The target is a TetR family transcriptional regulator from Eubacteriales. Its binding site is mostly helical, with some loop residues, and mixes hydrophobic side chains with polar and charged ones. The binder is a helical miniprotein of 89 residues.

Target sequence: MRDTKETILEKALALFSVKGYDGVSMSDIADAVGIKAASIYKHYSGKEDIFYTIVQRFEEKTESIFEPALPDGREYLDISRETLVYMIQQTFQVYAEEPFVSKCRKLFLISAFNREDIGNLYAKYFIVAPMQYQAAIFEIILKAKALEGRDTAMMAYHFYTPILILLQEYDYKNITMEEALKKIELLVTQFAEVYGL

Starting binder sequence: MFKSDRLMRLFFKLLRAYREAVKNGEDIEEALEDFLSELSDDLREAVVNALEKGKNAELILVMAVFQKIYGDDDDDSVREAIEEIEELA

Co-folded model of the target and the binder:
Amino acid sequence: MRDTKETILEKALALFSVKGYDGVSMSDIADAVGIKAASIYKHYSGKEDIFYTIVQRFEEKTESIFEPALPDGREYLDISRETLVYMIQQTFQVYAEEPFVSKCRKLFLISAFNREDIGNLYAKYFIVAPMQYQAAIFEIILKAKALEGRDTAMMAYHFYTPILILLQEYDYKNITMEEALKKIELLVTQFAEVYGL
Amino acid sequence: MFKSDRLMRLFFKLLRAYREAVKNGEDIEEALEDFLSELSDDLREAVVNALEKGKNAELILVMAVFQKIYGDDDDDSVREAIEEIEELA
Repeated sequence: MRDTKETILEKALALFSVKGYDGVSMSDIADAVGIKAASIYKHYSGKEDIFYTIVQRFEEKTESIFEPALPDGREYLDISRETLVYMIQQTFQVYAEEPFVSKCRKLFLISAFNREDIGNLYAKYFIVAPMQYQAAIFEIILKAKALEGRDTAMMAYHFYTPILILLQEYDYKNITMEEALKKIELLVTQFAEVYGL
Repeated sequence: MFKSDRLMRLFFKLLRAYREAVKNGEDIEEALEDFLSELSDDLREAVVNALEKGKNAELILVMAVFQKIYGDDDDDSVREAIEEIEELA
């Protein structure tokens, strides 16, 4: 069951995800909720408070700030490629279509060039952290296979970058979800073949 | 891949528990009770039945974890998850 504080957050996020942070006023949020703007101030100190509440929940839901507390990378050796592909496909669907997560991603992207602070959040969550995380996993996997010494940062770049591009292709309706999921399967399979994994 | 998170730790914890239960001839439903008790009754039943068959256990566990954390609780979402799990079993 949702209370007023949660409804404000959801309506604000919906507006932010279409118009960007600077394109939404407290009055717009109040109108979307169906209350007076003064009533929002019972729950939030202002638009920035609402925004950073959204950011905090994004971090919690995606666990983006808890990297790099990694599991034992040897566990990735114990699952099938089919299972790994499924995990990647499901995570892609979350970032592409999950109502809260996808709207946060769009908010960060739309606002990035107008707001350096928000652009830094986009880069952190969708570029820097994912590549560092993937490189750390490859370090563990390669050590387990006695293949240390490879450039794991570049491996992570080769692995992750096409998936990030697929998200943008999906956002601009250049690819369907079915096509994106099929490409992910091909990308992972070919990556594993090329790198001998 | 995408990030280290609670999803991955939960999945690997469950997979380890499942594999130990199978190795030791223990009851699978009991071994995974903490997680299974958090699922709807229909999804729980489908997951247990599928895991007891022993085929595609990894995928079945991944599907159950994603449904629990990101899935909708409505009847259509749960039914779709059950159909996928049963197809793999």

Every structure and binding outcome here comes from computation, with nothing measured in the lab. The starting binder meets the target through helices 1 and 4 and its N-terminal loop. Each variant is built from, and compared with, the best design so far, called the parent.

What happens with F11Q+R19I+E58K? Predicted affinity falls sharply. In the parent's helix 1, Phe11 rests against the target's Ile79, Thr83 and Met87, and Arg19 hydrogen-bonds to the Asp78 backbone. From helix 4, Glu58 hydrogen-bonds to the target's Ser80 and Thr83. The variant cannot be placed reliably, so the damage could come from the lost ring, the lost arginine, the reversed charge or a combination.

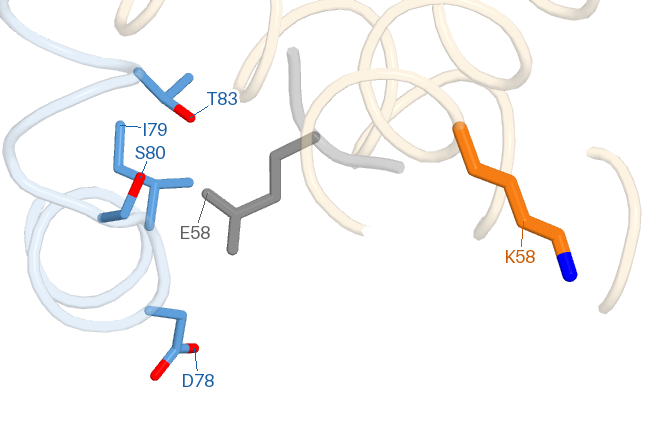
E58K laid onto the parent's pose near target Asp78, Ile79, Ser80 and Thr83, with the old side chain gray, the new one orange and target residues blue. Only one of the repeated predictions is pictured each time, with dashes for its possible hydrogen bonds; some don't hold up in repeat predictions, and the text doesn't count them.

What about E58Y alone? This too is predicted to diminish binding greatly, again leaving no trustworthy model of the complex. The binder's glutamate can accept hydrogen bonds from the target's Ser80 backbone and the Ser80 and Thr83 hydroxyls, an arrangement that a bulky tyrosine, like a lysine, probably cannot reproduce.

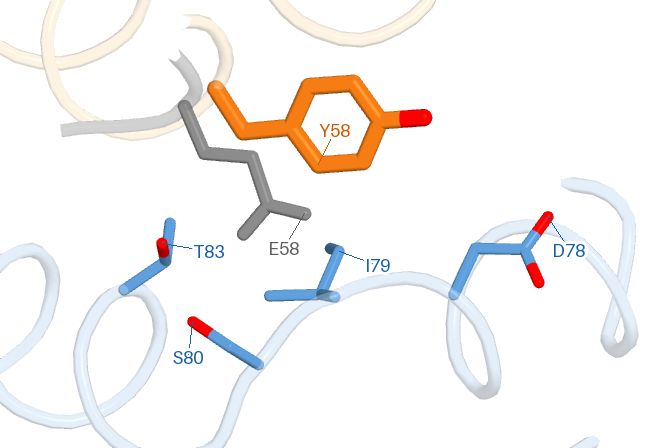
E58Y beside target Asp78, Ile79, Ser80 and Thr83.

Does I69V make a difference? It is predicted to boost binding, and the variant becomes the parent. In binder helix 4, Ile69 has no consistent contact with the target, and the valine only grazes the target's Lys61. The contacts do not explain why removing one carbon is favored.

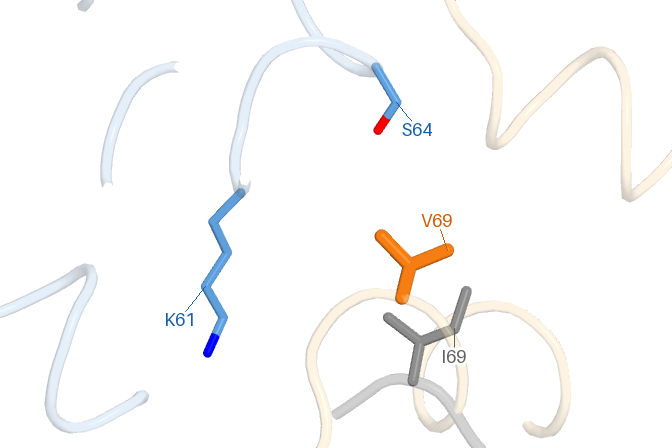
I69V near target Lys61 and Ser64.

How does V62I fare in the same helix? It is computed to be unfavorable, so valine stays. Both side chains sit against the target's Tyr86 and Met87, but in the variant the binder's Tyr70 loses contact with target Lys61. The extra carbon may nudge the helix, at least with these neighbors around it.

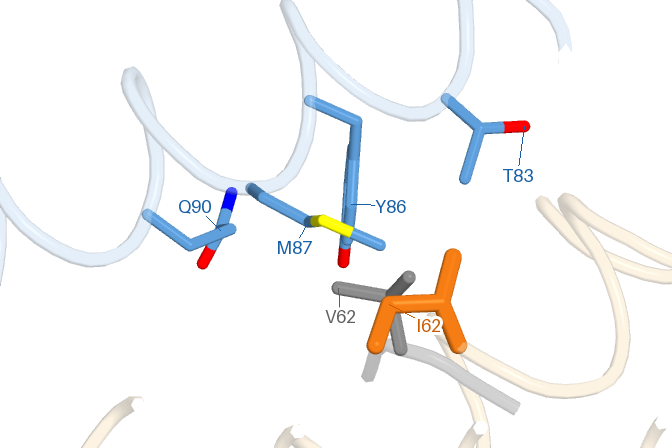
V62I among target Thr83, Tyr86, Met87 and Gln90.

What does L15R do in helix 1? Predicted affinity rises, and the mutation is carried forward. The leucine merely brushes the target's Ile79, whereas arginine lies against Asp78 and hydrogen-bonds to the backbones of Glu75 and Asp78. A long, positive hydrogen-bond donor seems well suited to this acidic stretch.

Other contacts shift too. The binder's Arg19 trades its backbone hydrogen bond for a salt bridge with target Asp78, its Lys3 and Asp5 engage target Tyr133, and its Glu58 gives up the bond to the target's Ser80 backbone.

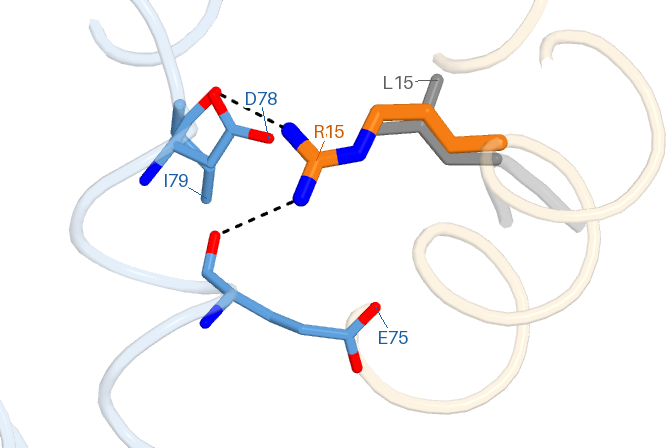
L15R beside target Glu75, Asp78 and Ile79.

Where does K3L+D5G+L59K lead? The combination is expected to help and becomes the new parent. In the binder's N-terminal loop, Lys3 contacts the target's Ser64, Ile65, Phe66 and Tyr133, while its replacement leucine settles against hydrophobic Met87. Glycine at binder position 5, in helix 1, loses the backbone hydrogen bond to target Tyr133.

On helix 4, Lys59 keeps the leucine's contacts with target Glu82 and Tyr86, drops Thr83 and adds a salt bridge to Glu82. The charge pair and the new hydrophobic contact are both plausible contributors, but no mutation is tested alone.

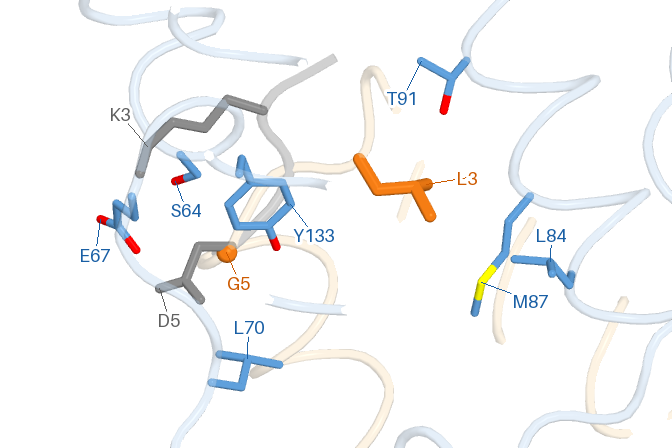
K3L+D5G, with the old binder laid onto the new pose, near target Ser64, Glu67, Met87 and Tyr133.

Does M1W change anything? Predicted binding stays about level, and the parent is retained. At the binder's tip, Met1 only skims the target's Pro130 and Tyr160. Tryptophan lies against both, reaches Thr91, Tyr95, Phe126 and Leu167, and hydrogen-bonds to Tyr160. Elsewhere, binder Phe2 and Ser4 gain contacts while Leu88 leaves target Tyr86. A larger footprint does not necessarily bring a better prediction.

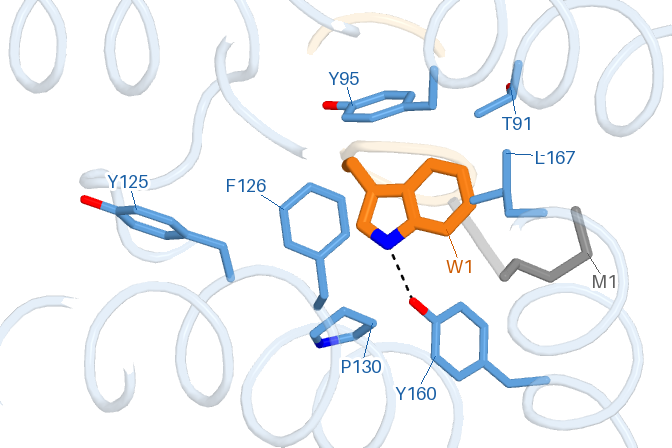
M1W, with the old binder laid onto the new pose, among target Thr91, Tyr95, Phe126, Pro130, Tyr160 and Leu167.

And R6K, early in helix 1? It is computed to be roughly neutral and is not kept. The arginine has only glancing contact with the target's Glu60 and Glu67, while lysine rests against Glu63 and bonds to it through its own backbone. Either residue offers a positive charge near acidic neighbors, which may make them interchangeable.

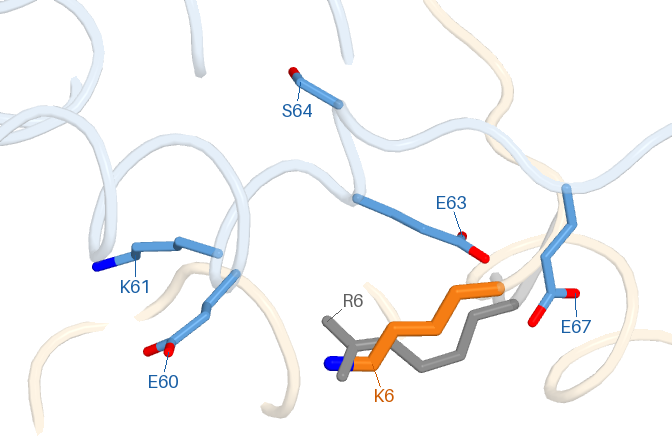
R6K near target Glu60, Glu63 and Glu67.

What comes of E38D+V62I+F66L? Predicted affinity hardly moves, so the parent stands. Binder position 38, in helix 2, makes no lasting target contact with either side chain. On helix 4, Ile62 still meets the target's Tyr86 and Met87, while Leu66 keeps the phenylalanine's contact with Gln90 but loses Thr91. Since V62I alone is unfavorable in an earlier parent, its cost appears to depend on context. Perhaps the smaller residue one turn away makes room for it.

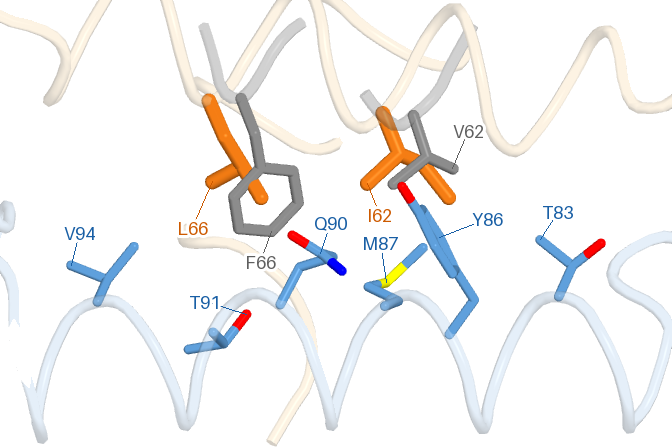
V62I+F66L against target Tyr86, Met87, Gln90 and Thr91.

How does R6K+I60V+Y70F compare? It is expected to bind about as well as the parent and is set aside. The binder's Lys6 again touches target Glu63, and position 60 in helix 4 stays off the interface. Phe70 preserves the tyrosine's contacts with the target's Lys61 and Val94 and adds Val101, suggesting that the hydroxyl is dispensable here.

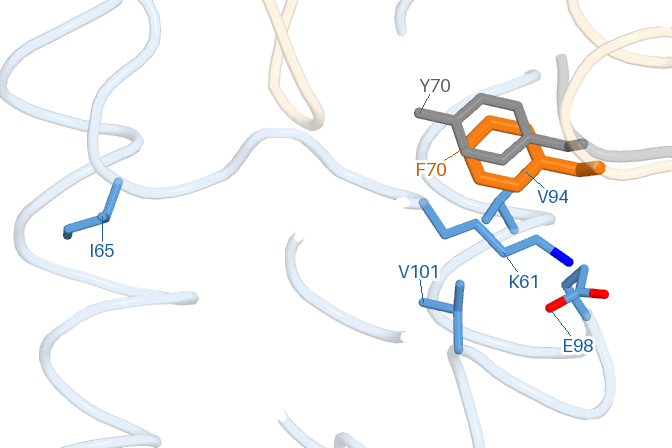
Y70F near target Lys61, Val94 and Val101.

What is the effect of G5P? Computed binding is essentially unchanged, and glycine remains. Where glycine scarcely reaches the target's Glu67 and Tyr133, proline leans against Pro68 and Tyr133. The binder's Ser4 and Arg9 gain hydrogen bonds, while its Arg16 loses packing against target Glu75. Proline is often tolerated at the start of a helix, which may explain why so rigid a replacement costs nothing apparent.

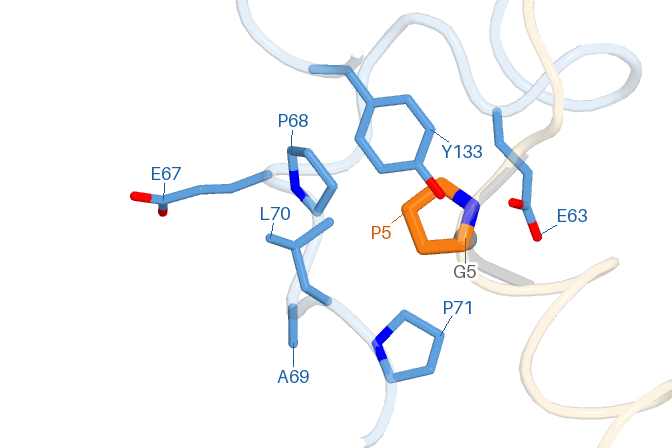
G5P beside target Glu67, Pro68 and Tyr133.

Does F12H shift the balance? The prediction is about even, and the mutation is not adopted. From binder helix 1, Phe12 contacts the target's Leu70, Glu75, Tyr76 and Ile79. Histidine instead sits against Glu75 and Asp78 and hydrogen-bonds to the Glu75 backbone, while the binder's Arg15 and Arg16 lose their bonds to Glu75. The new polar contact, with added packing from binder Met8 and Phe11, may offset those losses.

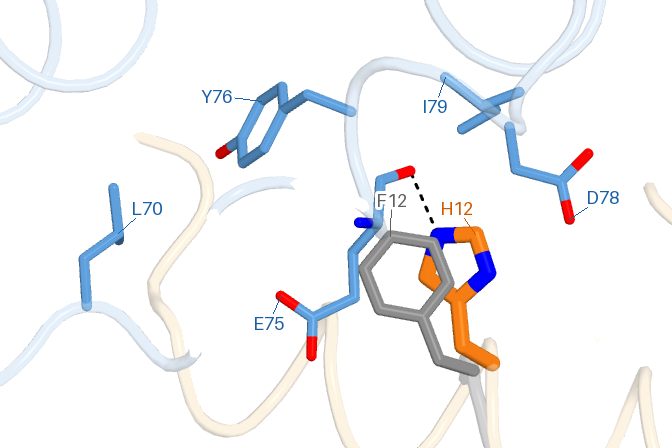
F12H among target Leu70, Glu75, Tyr76, Asp78 and Ile79.

What follows from F2P+R6K+Y70Q? The trio is predicted to diminish binding and is dropped. In the binder's loop, Pro2 retains the phenylalanine's contact with target Tyr160 and adds Pro130, while Lys6 now meets target Ser64. The binder's Gln70 still touches target Val94 but exchanges packing against Lys61 for a backbone hydrogen bond. R6K is neutral alone, so suspicion falls on the two lost aromatic rings, although their effects cannot be separated.

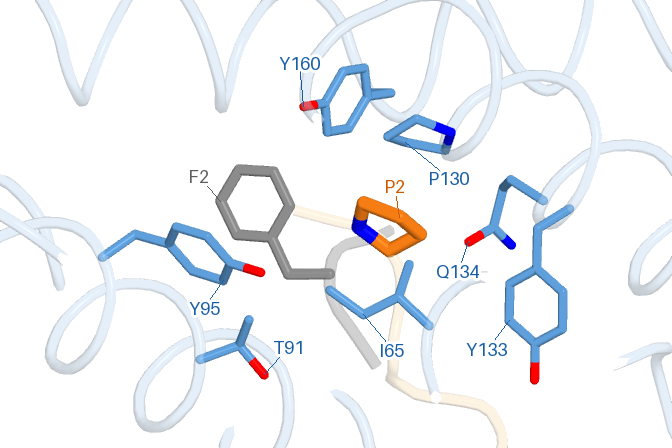
F2P near target Pro130, Tyr133 and Tyr160.

How about K59H+Y70F+L88F? Predicted affinity falls, leaving the parent in place. The binder's His59 stays against target Glu82 and Tyr86 but lacks the salt bridge, as expected for a mostly uncharged side chain. In binder helix 5, Phe88 loses the leucine's contact with target Tyr86, and in helix 4, Phe70 touches only target Val94. Y70F is tolerated in another combination, so the losses around Glu82 and Tyr86 are the likelier causes.

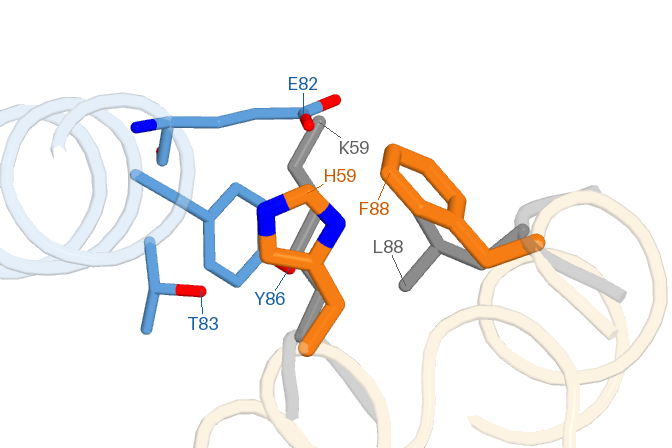
K59H+L88F beside target Glu82, Thr83 and Tyr86.

What does S4I+R15K+D72W bring? It is expected to hurt, and none of it is kept. Binder loop position 4 makes only faint contact either way. Lys15 preserves the salt bridge and backbone hydrogen bond to target Asp78 but loses arginine's bond to the Glu75 backbone. In another binder loop, Trp72 removes a negative charge near target Glu98 and lies against Val94, Glu97 and Glu98, while binder Leu88 comes away from target Tyr86. Lysine's narrower hydrogen-bonding reach may matter, but the blame cannot be assigned to one mutation.

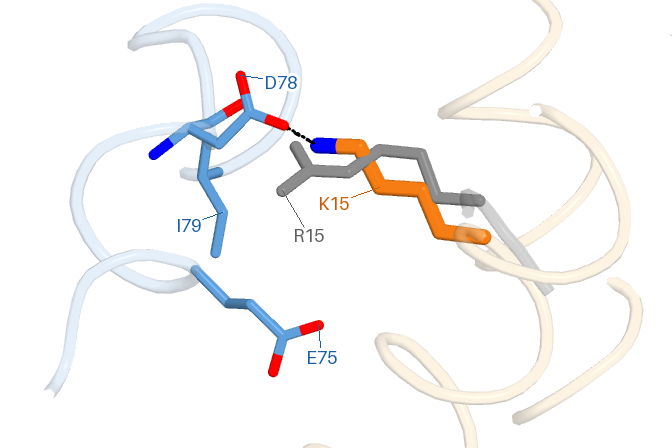
R15K beside target Glu75, Asp78 and Ile79.

The best design overall carries K3L+D5G+L15R+L59K+I69V. It is predicted to bind far better than the starting binder, and its interface is modelled with confidence.

Final binder sequence: MFLSGRLMRLFFKLRRAYREAVKNGEDIEEALEDFLSELSDDLREAVVNALEKGKNAEKILVMAVFQKVYGDDDDDSVREAIEEIEELA

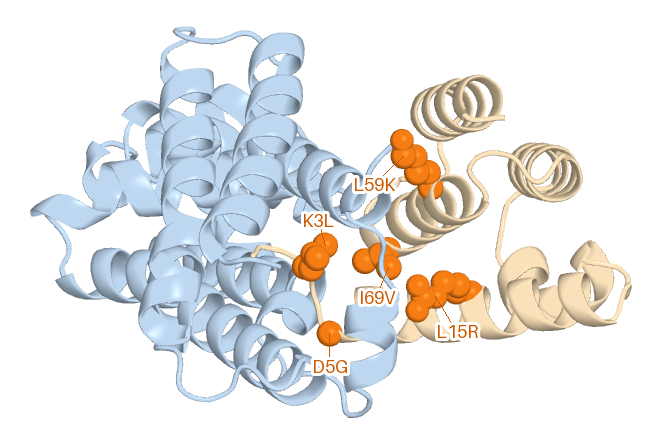
The whole final complex, with the target pale blue, the binder pale orange and side chains that differ from the start shown as orange spheres.

For this target, the predictions favor a hydrophobic center bordered by positive charge. The binder's Leu3, Met8, Phe11 and Val62 gather around target Met87, its Val62 and Leu88 meet target Tyr86, and its Phe12, Phe66 and Tyr70 extend the packing outward. At the border, binder Arg15, Arg16 and Arg19 face the target's Glu75 and Asp78, with the clearest evidence for arginine at 15. Binder Arg9 pairs with target Glu67, and Lys59 with target Glu82. Position 58 favors glutamate, which hydrogen-bonds to target Thr83.

The same predictions argue against tyrosine at binder position 58 and against isoleucine at 62 on its own. Less certainly, because the mutations come in groups, they discourage reversing the charge at 58, removing the rings at 2, 11 or 70, replacing Arg15, Arg19 or Lys59, and enlarging Leu88. Extra contacts from tryptophan at position 1 or proline at 5 bring no predicted gain.